A nanobody against ribosomal protein bS20

The target was the small ribosomal subunit protein bS20 from Myxococcia.

Target sequence: MAHHKQAEKRNRQSQRRALRNKSVRTGVRTAIKKLRQALARAKPEEVQGLLRQAIRMLDRAHSKGVLTRRAASRRISQVARAAAAATRAKS

Starting nanobody, numbered sequentially along the chain: DVQLVESGGGLVQPGGSLRLSCAASESISGILLLAWYRQGPGEQRELVAVITSSGLTDYADSVKGRFTISRDNAKNMVYLLMSNLRPEDTAVYYCNRLIYGPWGQGTQVTVSS

Backbone model:
């Protein structure tokens, strides 16, 4: 009986984790999309804030187990490099 | 704004090692991203390494396996350990928390025999 209740508890936790993971992935995708749109306009003030948000979401995604360390790090580097290139073109 | 002061550069032979330091004027424990950049002679500044507040790191392809970024929040320091240095690593190296200006003075690394 105790093992059955533990299995049901684990099933409910797994379902809640899956929903949270989808939400986290969507938040990461949205933050990166907003940053990429702002990069086309090359406005350093807008880019800095959106880059910060994208980095925050990627870091959280790794901490919550939604992204591997490698995937999160690669995407962080990609968005940081894109932002640096946009700033370099204006200066 | 946070002031970041780079140090530890110098003249080194190919294959050699250097450890660059970056001292922050304010606490870095709340800074989500810290990075090293470099600018070679006649080149644009390029991102070399990044580290997040949770310790995630990434590197430019040209330095992967040779450079290691780290941070010490207690000492308010960021480091770049450079190994197996090559002449093309010659540059002024900069530390920055994001792609902000102004940049510091940087620290010169020269790799030459």
């Amino acid at each position: 009986m105790a093992h059955h209740k533990q299995a049901e508890k684990r099933n409910r936790q797994s379902q809640r984790r899956a929903l949270r993971n989808k939400s986290v992935r969507t938040g990461v995708r949205t933050a990166i999309k907003k940053l990429r749109q702002a990069l086309a306009r090359a406005k350093p003030e807008e880019v800095q804030g959106l880059l910060r948000q994208a980095i925050r979401m990627l870091d959280r995604a790794h901490s919550k187990g939604v992204l591997t360390r490698r995937a999160a790090s690669r995407r962080i580097s990609q968005v940081a490099r894109a932002a640096a290139a946009a700033t370099r073109a204006k200066s | 704004d946070v002031q970041l002061v780079e140090s530890g550069g110098g003249l080194v032979q190919p294959g050699g090692s250097l450890r660059l330091s970056c001292a922050a004027s304010e606490s870095i424990s709340g800074i989500l991203l810290l990075a090293w950049y470099r600018q070679g002679p006649g080149e644009q500044r390029e991102l070399v390494a990044v580290i997040t507040s949770s310790g995630l790191t990434d590197y430019a392809d040209s330095v992967k396996g040779r450079f290691t970024i780290s941070r010490d929040n207690a000492k308010n320091m960021v480091y770049l350990l450079m190994s197996n240095l090559r002449p093309e690593d010659t540059a002024v190296y900069y530390c920055n928390r994001l792609i902000y200006g102004p940049w510091g003075q940087g620290t010169q690394v020269t790799v030459s025999s």

All structures and binding effects here were computed from modelled complexes, and none was measured.

The first mutant combined Leu32→Asp in the binder's CDR1 with Gly55→Pro in CDR2. Leu32 only grazed the target's Arg52, Ile55 and Arg56, and Gly55 had no lasting contact. Modelling suggested that the binder gained affinity. Asp32 formed salt bridges with both arginines, while Pro55 stayed clear of the target. A carboxylate plausibly suited this basic patch better than leucine, though proline may also have helped by stiffening its loop. This became the working design.

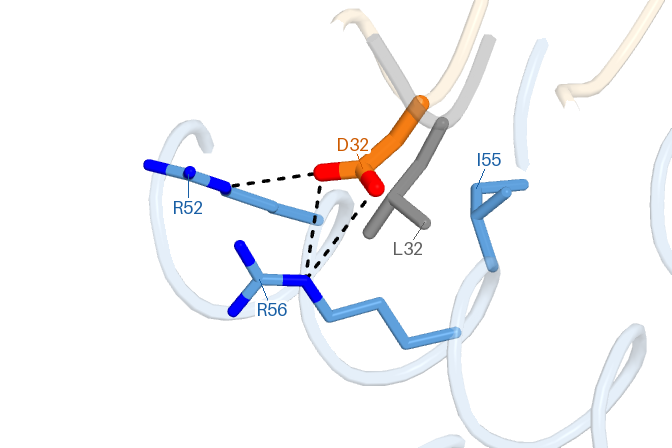
Leu32→Asp beside target Arg52, Ile55 and Arg56, with the old side chain gray, the new one orange and the target's residues blue. The close-ups each come from a single predicted structure, whose polar contacts are dashed; the discussion ignores those that don't recur across predictions.

Next came Leu98→Phe and Tyr100→Arg in CDR3. Leu98 lay against the target's Leu51, Ala80 and Ala84, and Tyr100 against its Arg52. The predicted direction of binding was downward. Phe98 kept Leu51 and reached Arg52 but left both alanines, and Arg100 found no stable partner. The ring may have fitted poorly where leucine had sat between helices. Both mutations were dropped.

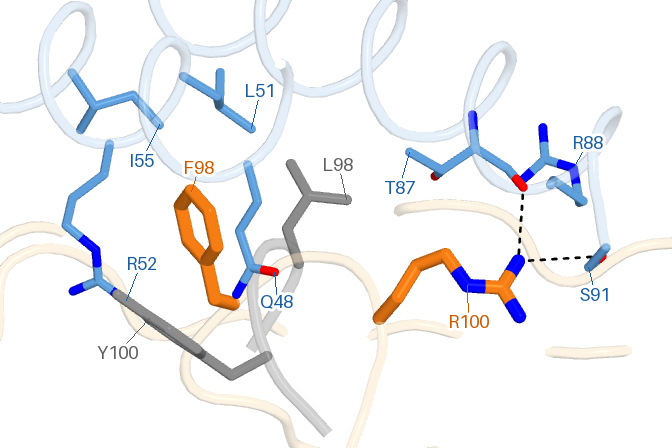
Leu98→Phe and Tyr100→Arg, with target residues including Gln48, Leu51, Arg52 and Ile55.

The next mutant carried Leu33→Pro in CDR1 and Tyr59→Met in CDR2. Leu33 rested on the target's Ile55, and Tyr59 just brushed its Arg81. On this prediction, the pair would make binding stronger. The nanobody shifted, with Pro33 against target Arg52, Ile55 and Arg56 and Met59 making no persistent contact. The binder's Val50 reached Ile55 and its Ser54 hydrogen-bonded to target Ser63, while Asp32 lost its salt bridge to Arg52. The new seating probably mattered more than any one contact. This became the working design.

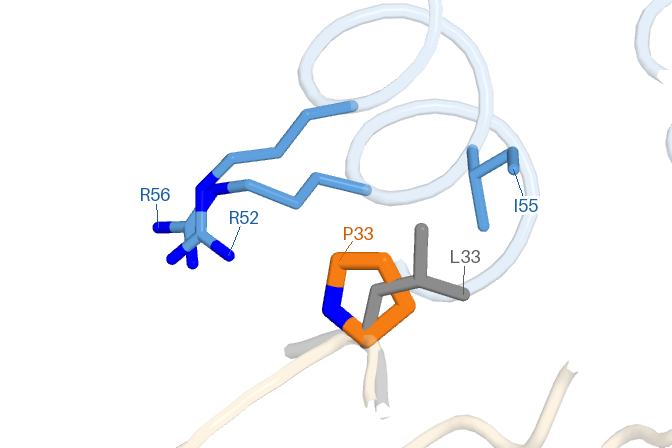
Leu33→Pro near target Arg52, Ile55 and Arg56, with the old binder laid onto the new pose.

Val50→Thr and Ser53→Tyr followed in CDR2. Val50 packed against the target's Ile55, and Ser53 hardly reached its Asp59. The models suggested a large loss of affinity. Thr50 left Ile55 and only skimmed target Ile76, Tyr53 gained nothing, and the binder's Arg97, Leu98 and Ile99 lost contacts with target Arg52. A hydroxyl may have been unwelcome among the isoleucines, although the bulky tyrosine could also have been responsible. Neither was kept.

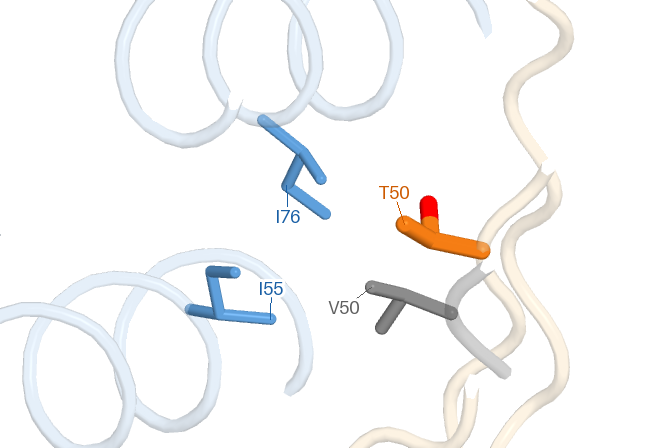
Val50→Thr with target Ile55 and Ile76.

Thr52→Lys and Leu56→Trp were then tried in the same loop. Thr52 hydrogen-bonded to the target's Asp59, and Leu56 nestled among its His62, Arg69, Ala72 and Ile76. Predicted binding fell steeply. The models could not place this mutant reliably, so no new contacts could be read. Two larger side chains may simply have overfilled a close-fitting region, and the working design stood.

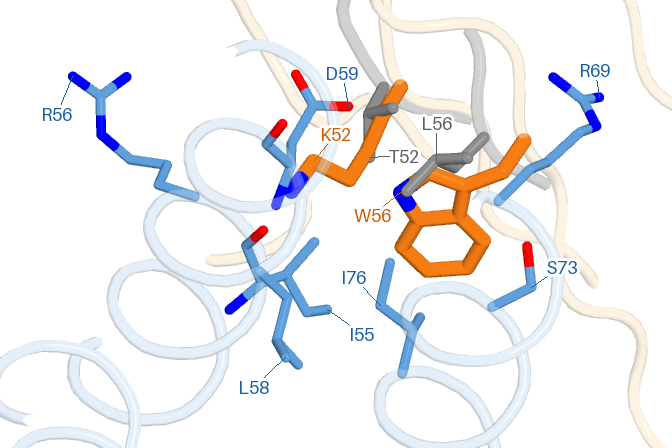
Thr52→Lys and Leu56→Trp laid onto the earlier design's pose, with target residues including Asp59, Arg69 and Ile76.

The next mutant paired Asp58→Trp in CDR2 with Tyr100→Arg. Asp58 hydrogen-bonded to the target's Ser77, and Tyr100 now lay against its Glu45. By this prediction, the pair would strengthen binding. Trp58 covered target Ser77 and Ala80, and Arg100 stayed against Glu45, though without a salt bridge. Small residues on a helix leave room for a broad ring, which may explain the gain, but the two mutations were not separated. Both entered the working design.

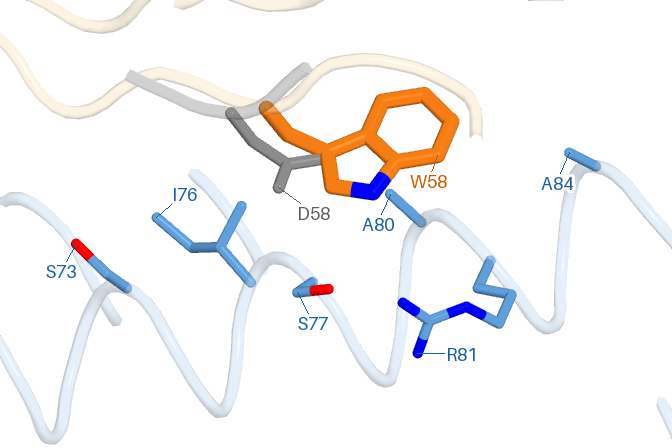
Asp58→Trp with target residues including Ser77, Ala80 and Arg81.

Ser54→Arg in CDR2 was combined with Leu98→Phe. Ser54 hydrogen-bonded to the target's Asp59 and Ser63, and Leu98 now sat against its Leu51 and Arg52. Modelling suggested that the binder lost much of its affinity, and the mutant was set aside. Arg54 made a salt bridge with Asp59 and kept the Ser63 bond, but Phe98 traded Leu51 for target Gln48, which lost its hydrogen bond to the binder's framework Tyr37. As in the earlier Phe98 mutant, the ring was a likely culprit.

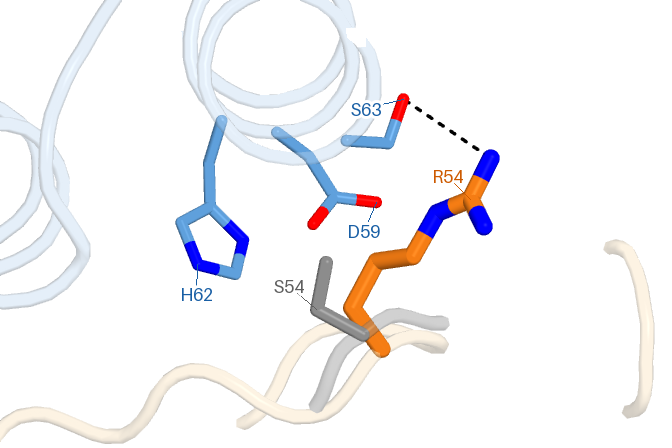
Ser54→Arg with target Asp59, His62 and Ser63.

Leu56→Ile came next, with Arg97→Gln in CDR3. Leu56 occupied the target's His62, Arg69, Ala72 and Ile76 patch, while Arg97 made a backbone hydrogen bond with target Arg52, placing two positive charges close together. The computed binding moved little in either direction. Ile56 exchanged Arg69 for target Ser73, and Gln97 preserved the backbone bond. Removing the like charge brought no evident benefit, so the working design was unchanged.

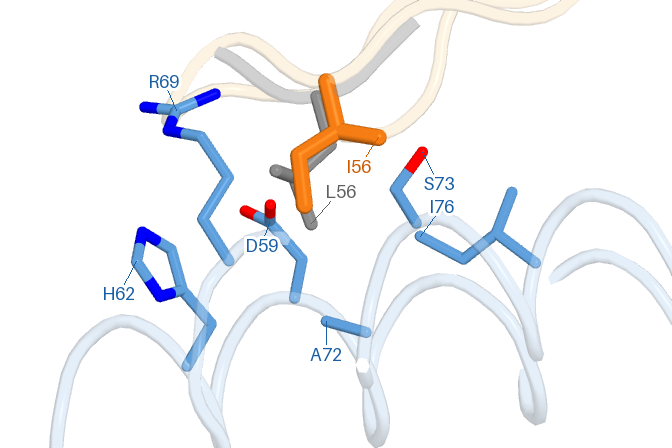
Leu56→Ile with target residues including His62, Ala72, Ser73 and Ile76.

In the following mutant, Ser54→Gly accompanied Leu98→Tyr. The serine had bonded to target Asp59 and Ser63, and the leucine had touched target Leu51 and Arg52. On this prediction, binding would be far weaker. Gly54 lost both hydrogen bonds, Tyr98 moved from Arg52 to target Ile55, and the binder's Val50 lost its hold on that isoleucine. The missing hydroxyl and the intruding ring could each have contributed. Both were discarded.

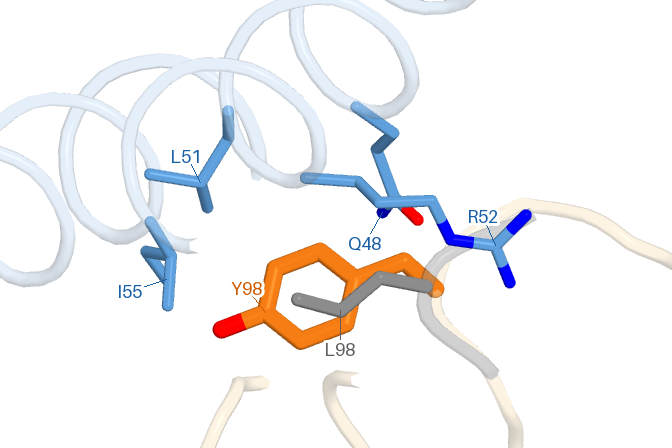
Leu98→Tyr with target Gln48, Leu51, Arg52 and Ile55.

Asp32→Trp was then paired with Leu56→Gln. Asp32 made a backbone hydrogen bond with the target's Arg56 and sat near the like charge of its Asp59, and Leu56 filled the patch around target Ile76. The models suggested that the binder retained its affinity. Trp32 kept the backbone bond, and Gln56 hydrogen-bonded to the backbone of target Arg69 while touching Ser73 and Ile76. The glutamine apparently replaced some packing with a polar contact. The working design stayed as it was.

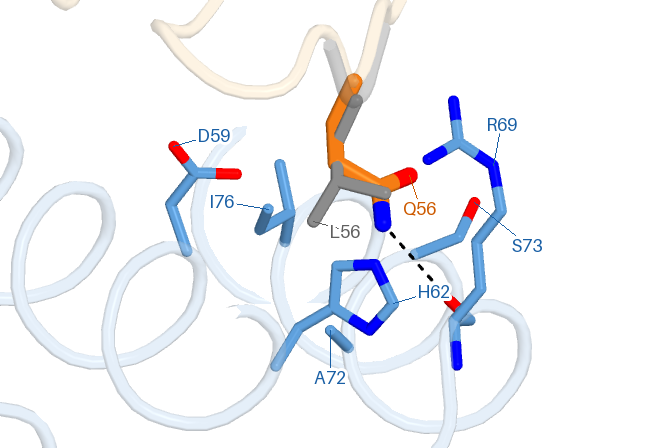
Leu56→Gln with target residues including Arg69, Ser73 and Ile76.

Ser53→Asn was tested with Leu98→Tyr. Ser53 lay at the fringe of target Asp59, and Leu98 against target Leu51 and Arg52. The predicted direction was sharply downward, and neither mutation was retained. Asn53 added nothing, and Tyr98 lost Leu51. The binder's Tyr37, Val50 and Arg97 also lost contacts, suggesting that a ring at 98 disturbed more than its own site.

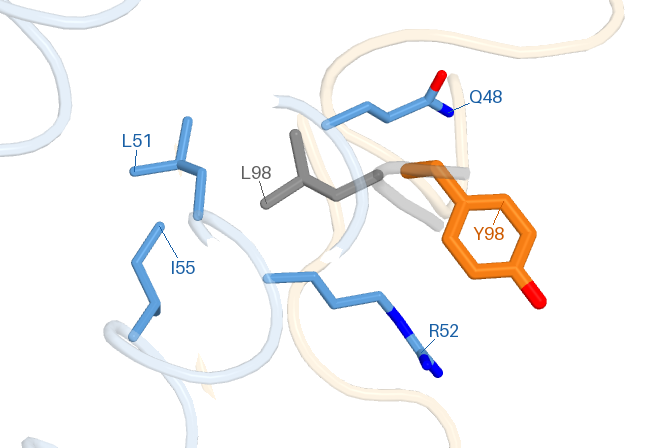
Leu98→Tyr beside target Gln48, Leu51, Arg52 and Ile55.

Another mutant joined Ser54→His to Leu98→Ser, again replacing the partner of target Asp59 and Ser63 and that of target Leu51 and Arg52. According to the prediction, this would weaken binding greatly. His54 still bonded to Asp59 but only leaned on Ser63. Ser98 made no lasting contact, and the hydrogen bonds from the binder's Tyr37 and Arg97 disappeared. Serine was probably too small and polar to stand in for leucine. The mutant was dropped.

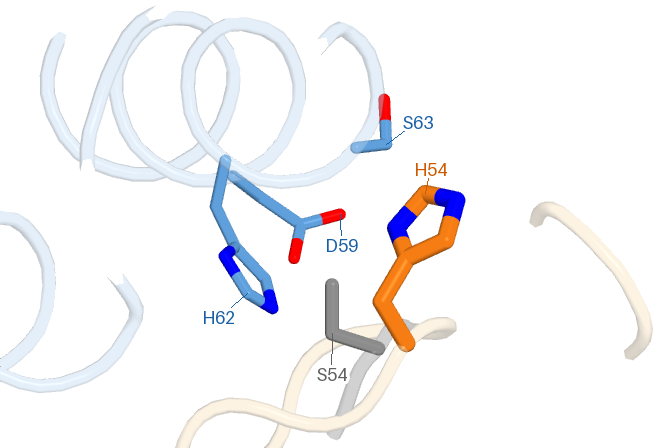
Ser54→His with target Asp59, His62 and Ser63.

Thr52→Val was next, with Ile99→Val in CDR3. Thr52 hydrogen-bonded to the target's Asp59, and Ile99 made a backbone hydrogen bond with its Gln48. Modelling suggested a large drop in affinity. Val52 still touched Asp59 but could not bond to it, and Val99 lost the Gln48 bond. The binder's Ser53 picked up a bond to Asp59, evidently without compensating. Since valine has nearly threonine's shape, the hydroxyl may have been important, though the change at 99 clouded that reading. Neither was carried forward.

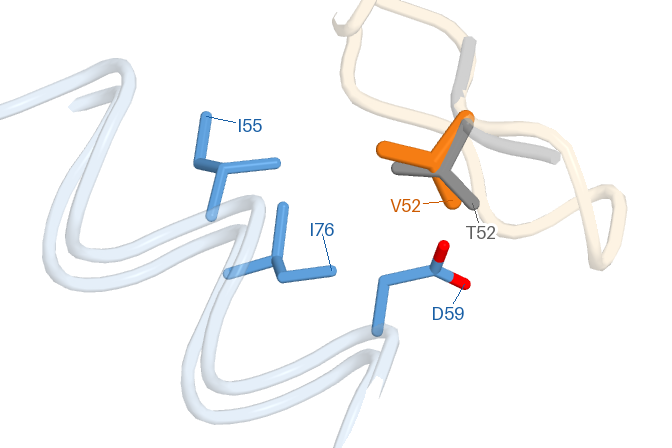
Thr52→Val with target Ile55, Asp59 and Ile76.

Asp32→Thr and Pro55→Val followed. In the working design, these binder residues made backbone hydrogen bonds with target Arg56 and Arg69, respectively. Predicted binding stayed about level. Both bonds survived, and Thr32 added one to target Asp59, but the binder's Ser54 lost its bond to target Ser63. Gains and losses may have cancelled, and the working design remained.

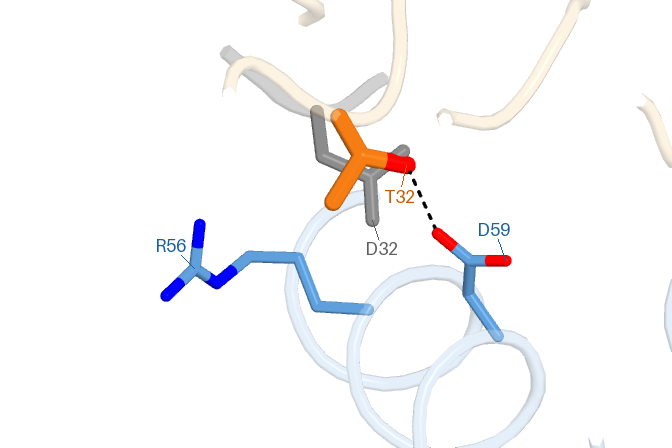
Asp32→Thr with target Arg56 and Asp59.

Asp32→Leu was combined with Ser54→Glu. Asp32 had its backbone bond with target Arg56, and Ser54 its bonds to target Asp59 and Ser63. On this prediction, binding would be little different, so the pair was not adopted. Leu32 only grazed target Arg52. Glu54 kept the Ser63 bond and packed against target His62, but put its charge beside Asp59. New backbone bonds from the binder's Pro33 and Ser53 may have offset those costs.

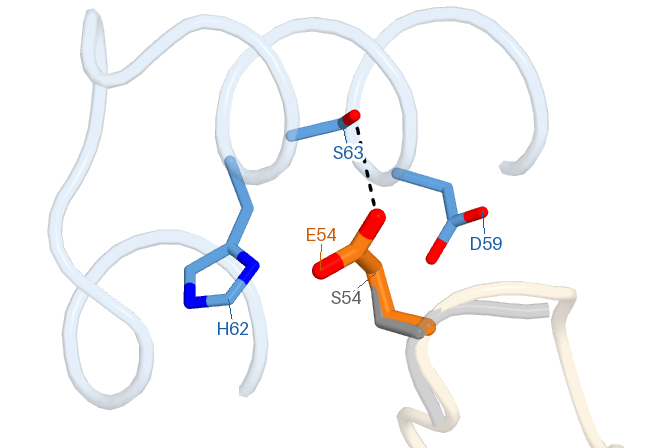
Ser54→Glu with target Asp59, His62 and Ser63.

Asp32→Glu was also tried with Ser53→Asp. Asp32 was linked to target Arg56 by a backbone bond, and Ser53 scarcely met target Asp59. The models suggested that affinity was retained. Glu32 made backbone bonds with target Arg52 and Arg56, and Asp53 made one with Asp59. The contacts did not explain why these additions brought no gain. The working design was kept.

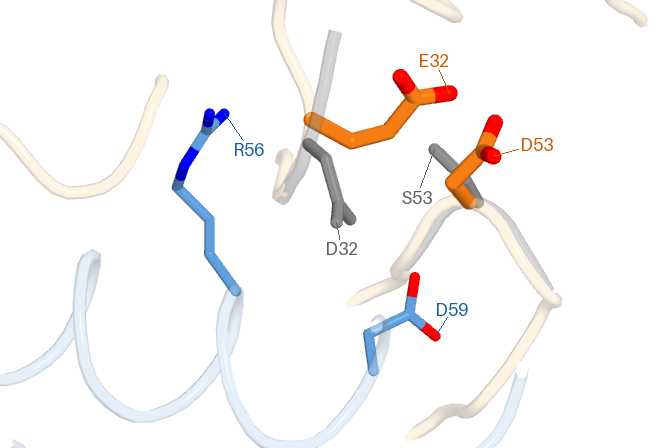
Asp32→Glu and Ser53→Asp with target Arg56 and Asp59.

The best design overall carried Leu32→Asp, Leu33→Pro, Gly55→Pro, Asp58→Trp, Tyr59→Met and Tyr100→Arg. It was predicted to bind far better than the starting nanobody, with a confidently modelled interface.

Final sequence: DVQLVESGGGLVQPGGSLRLSCAASESISGIDPLAWYRQGPGEQRELVAVITSSPLTWMADSVKGRFTISRDNAKNMVYLLMSNLRPEDTAVYYCNRLIRGPWGQGTQVTVSS

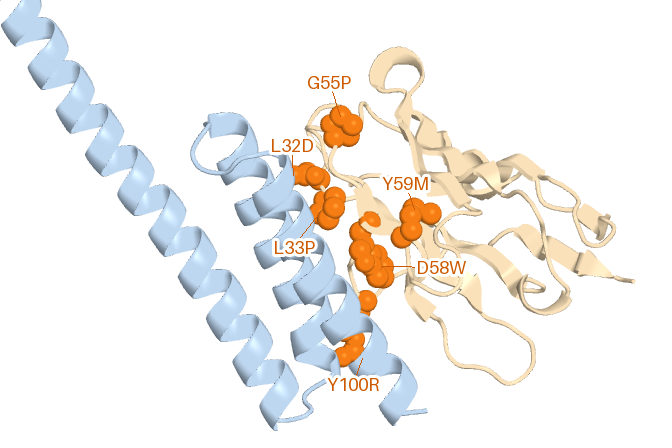
The final complex, with the target pale blue, the binder pale orange and the side chains that differ from the start as orange spheres.

For this target, the predictions favor compact nonpolar side chains on the surface formed by its Leu51, Arg52 and Ile55, supplied by the binder's Pro33, Val50 and Leu98. They favor small hydroxyl groups at binder positions 52 and 54, facing target Asp59 and Ser63, although glutamate at 54 was tolerated. Binder position 56 suited a medium-sized residue against target Ile76, whether leucine, isoleucine or glutamine, and 58 a broad ring over target Ser77 and Ala80. Position 32 accepted many side chains once the pose had shifted.

The predictions argue most consistently against an aromatic ring or serine at binder position 98, and more tentatively against replacing Thr52, making 50 polar or enlarging 52 and 56 together. Because every mutation came with a partner, these assignments remain inferences. Relieving like charges or adding a salt bridge did not reliably improve predicted binding, and close fit appeared to count for more.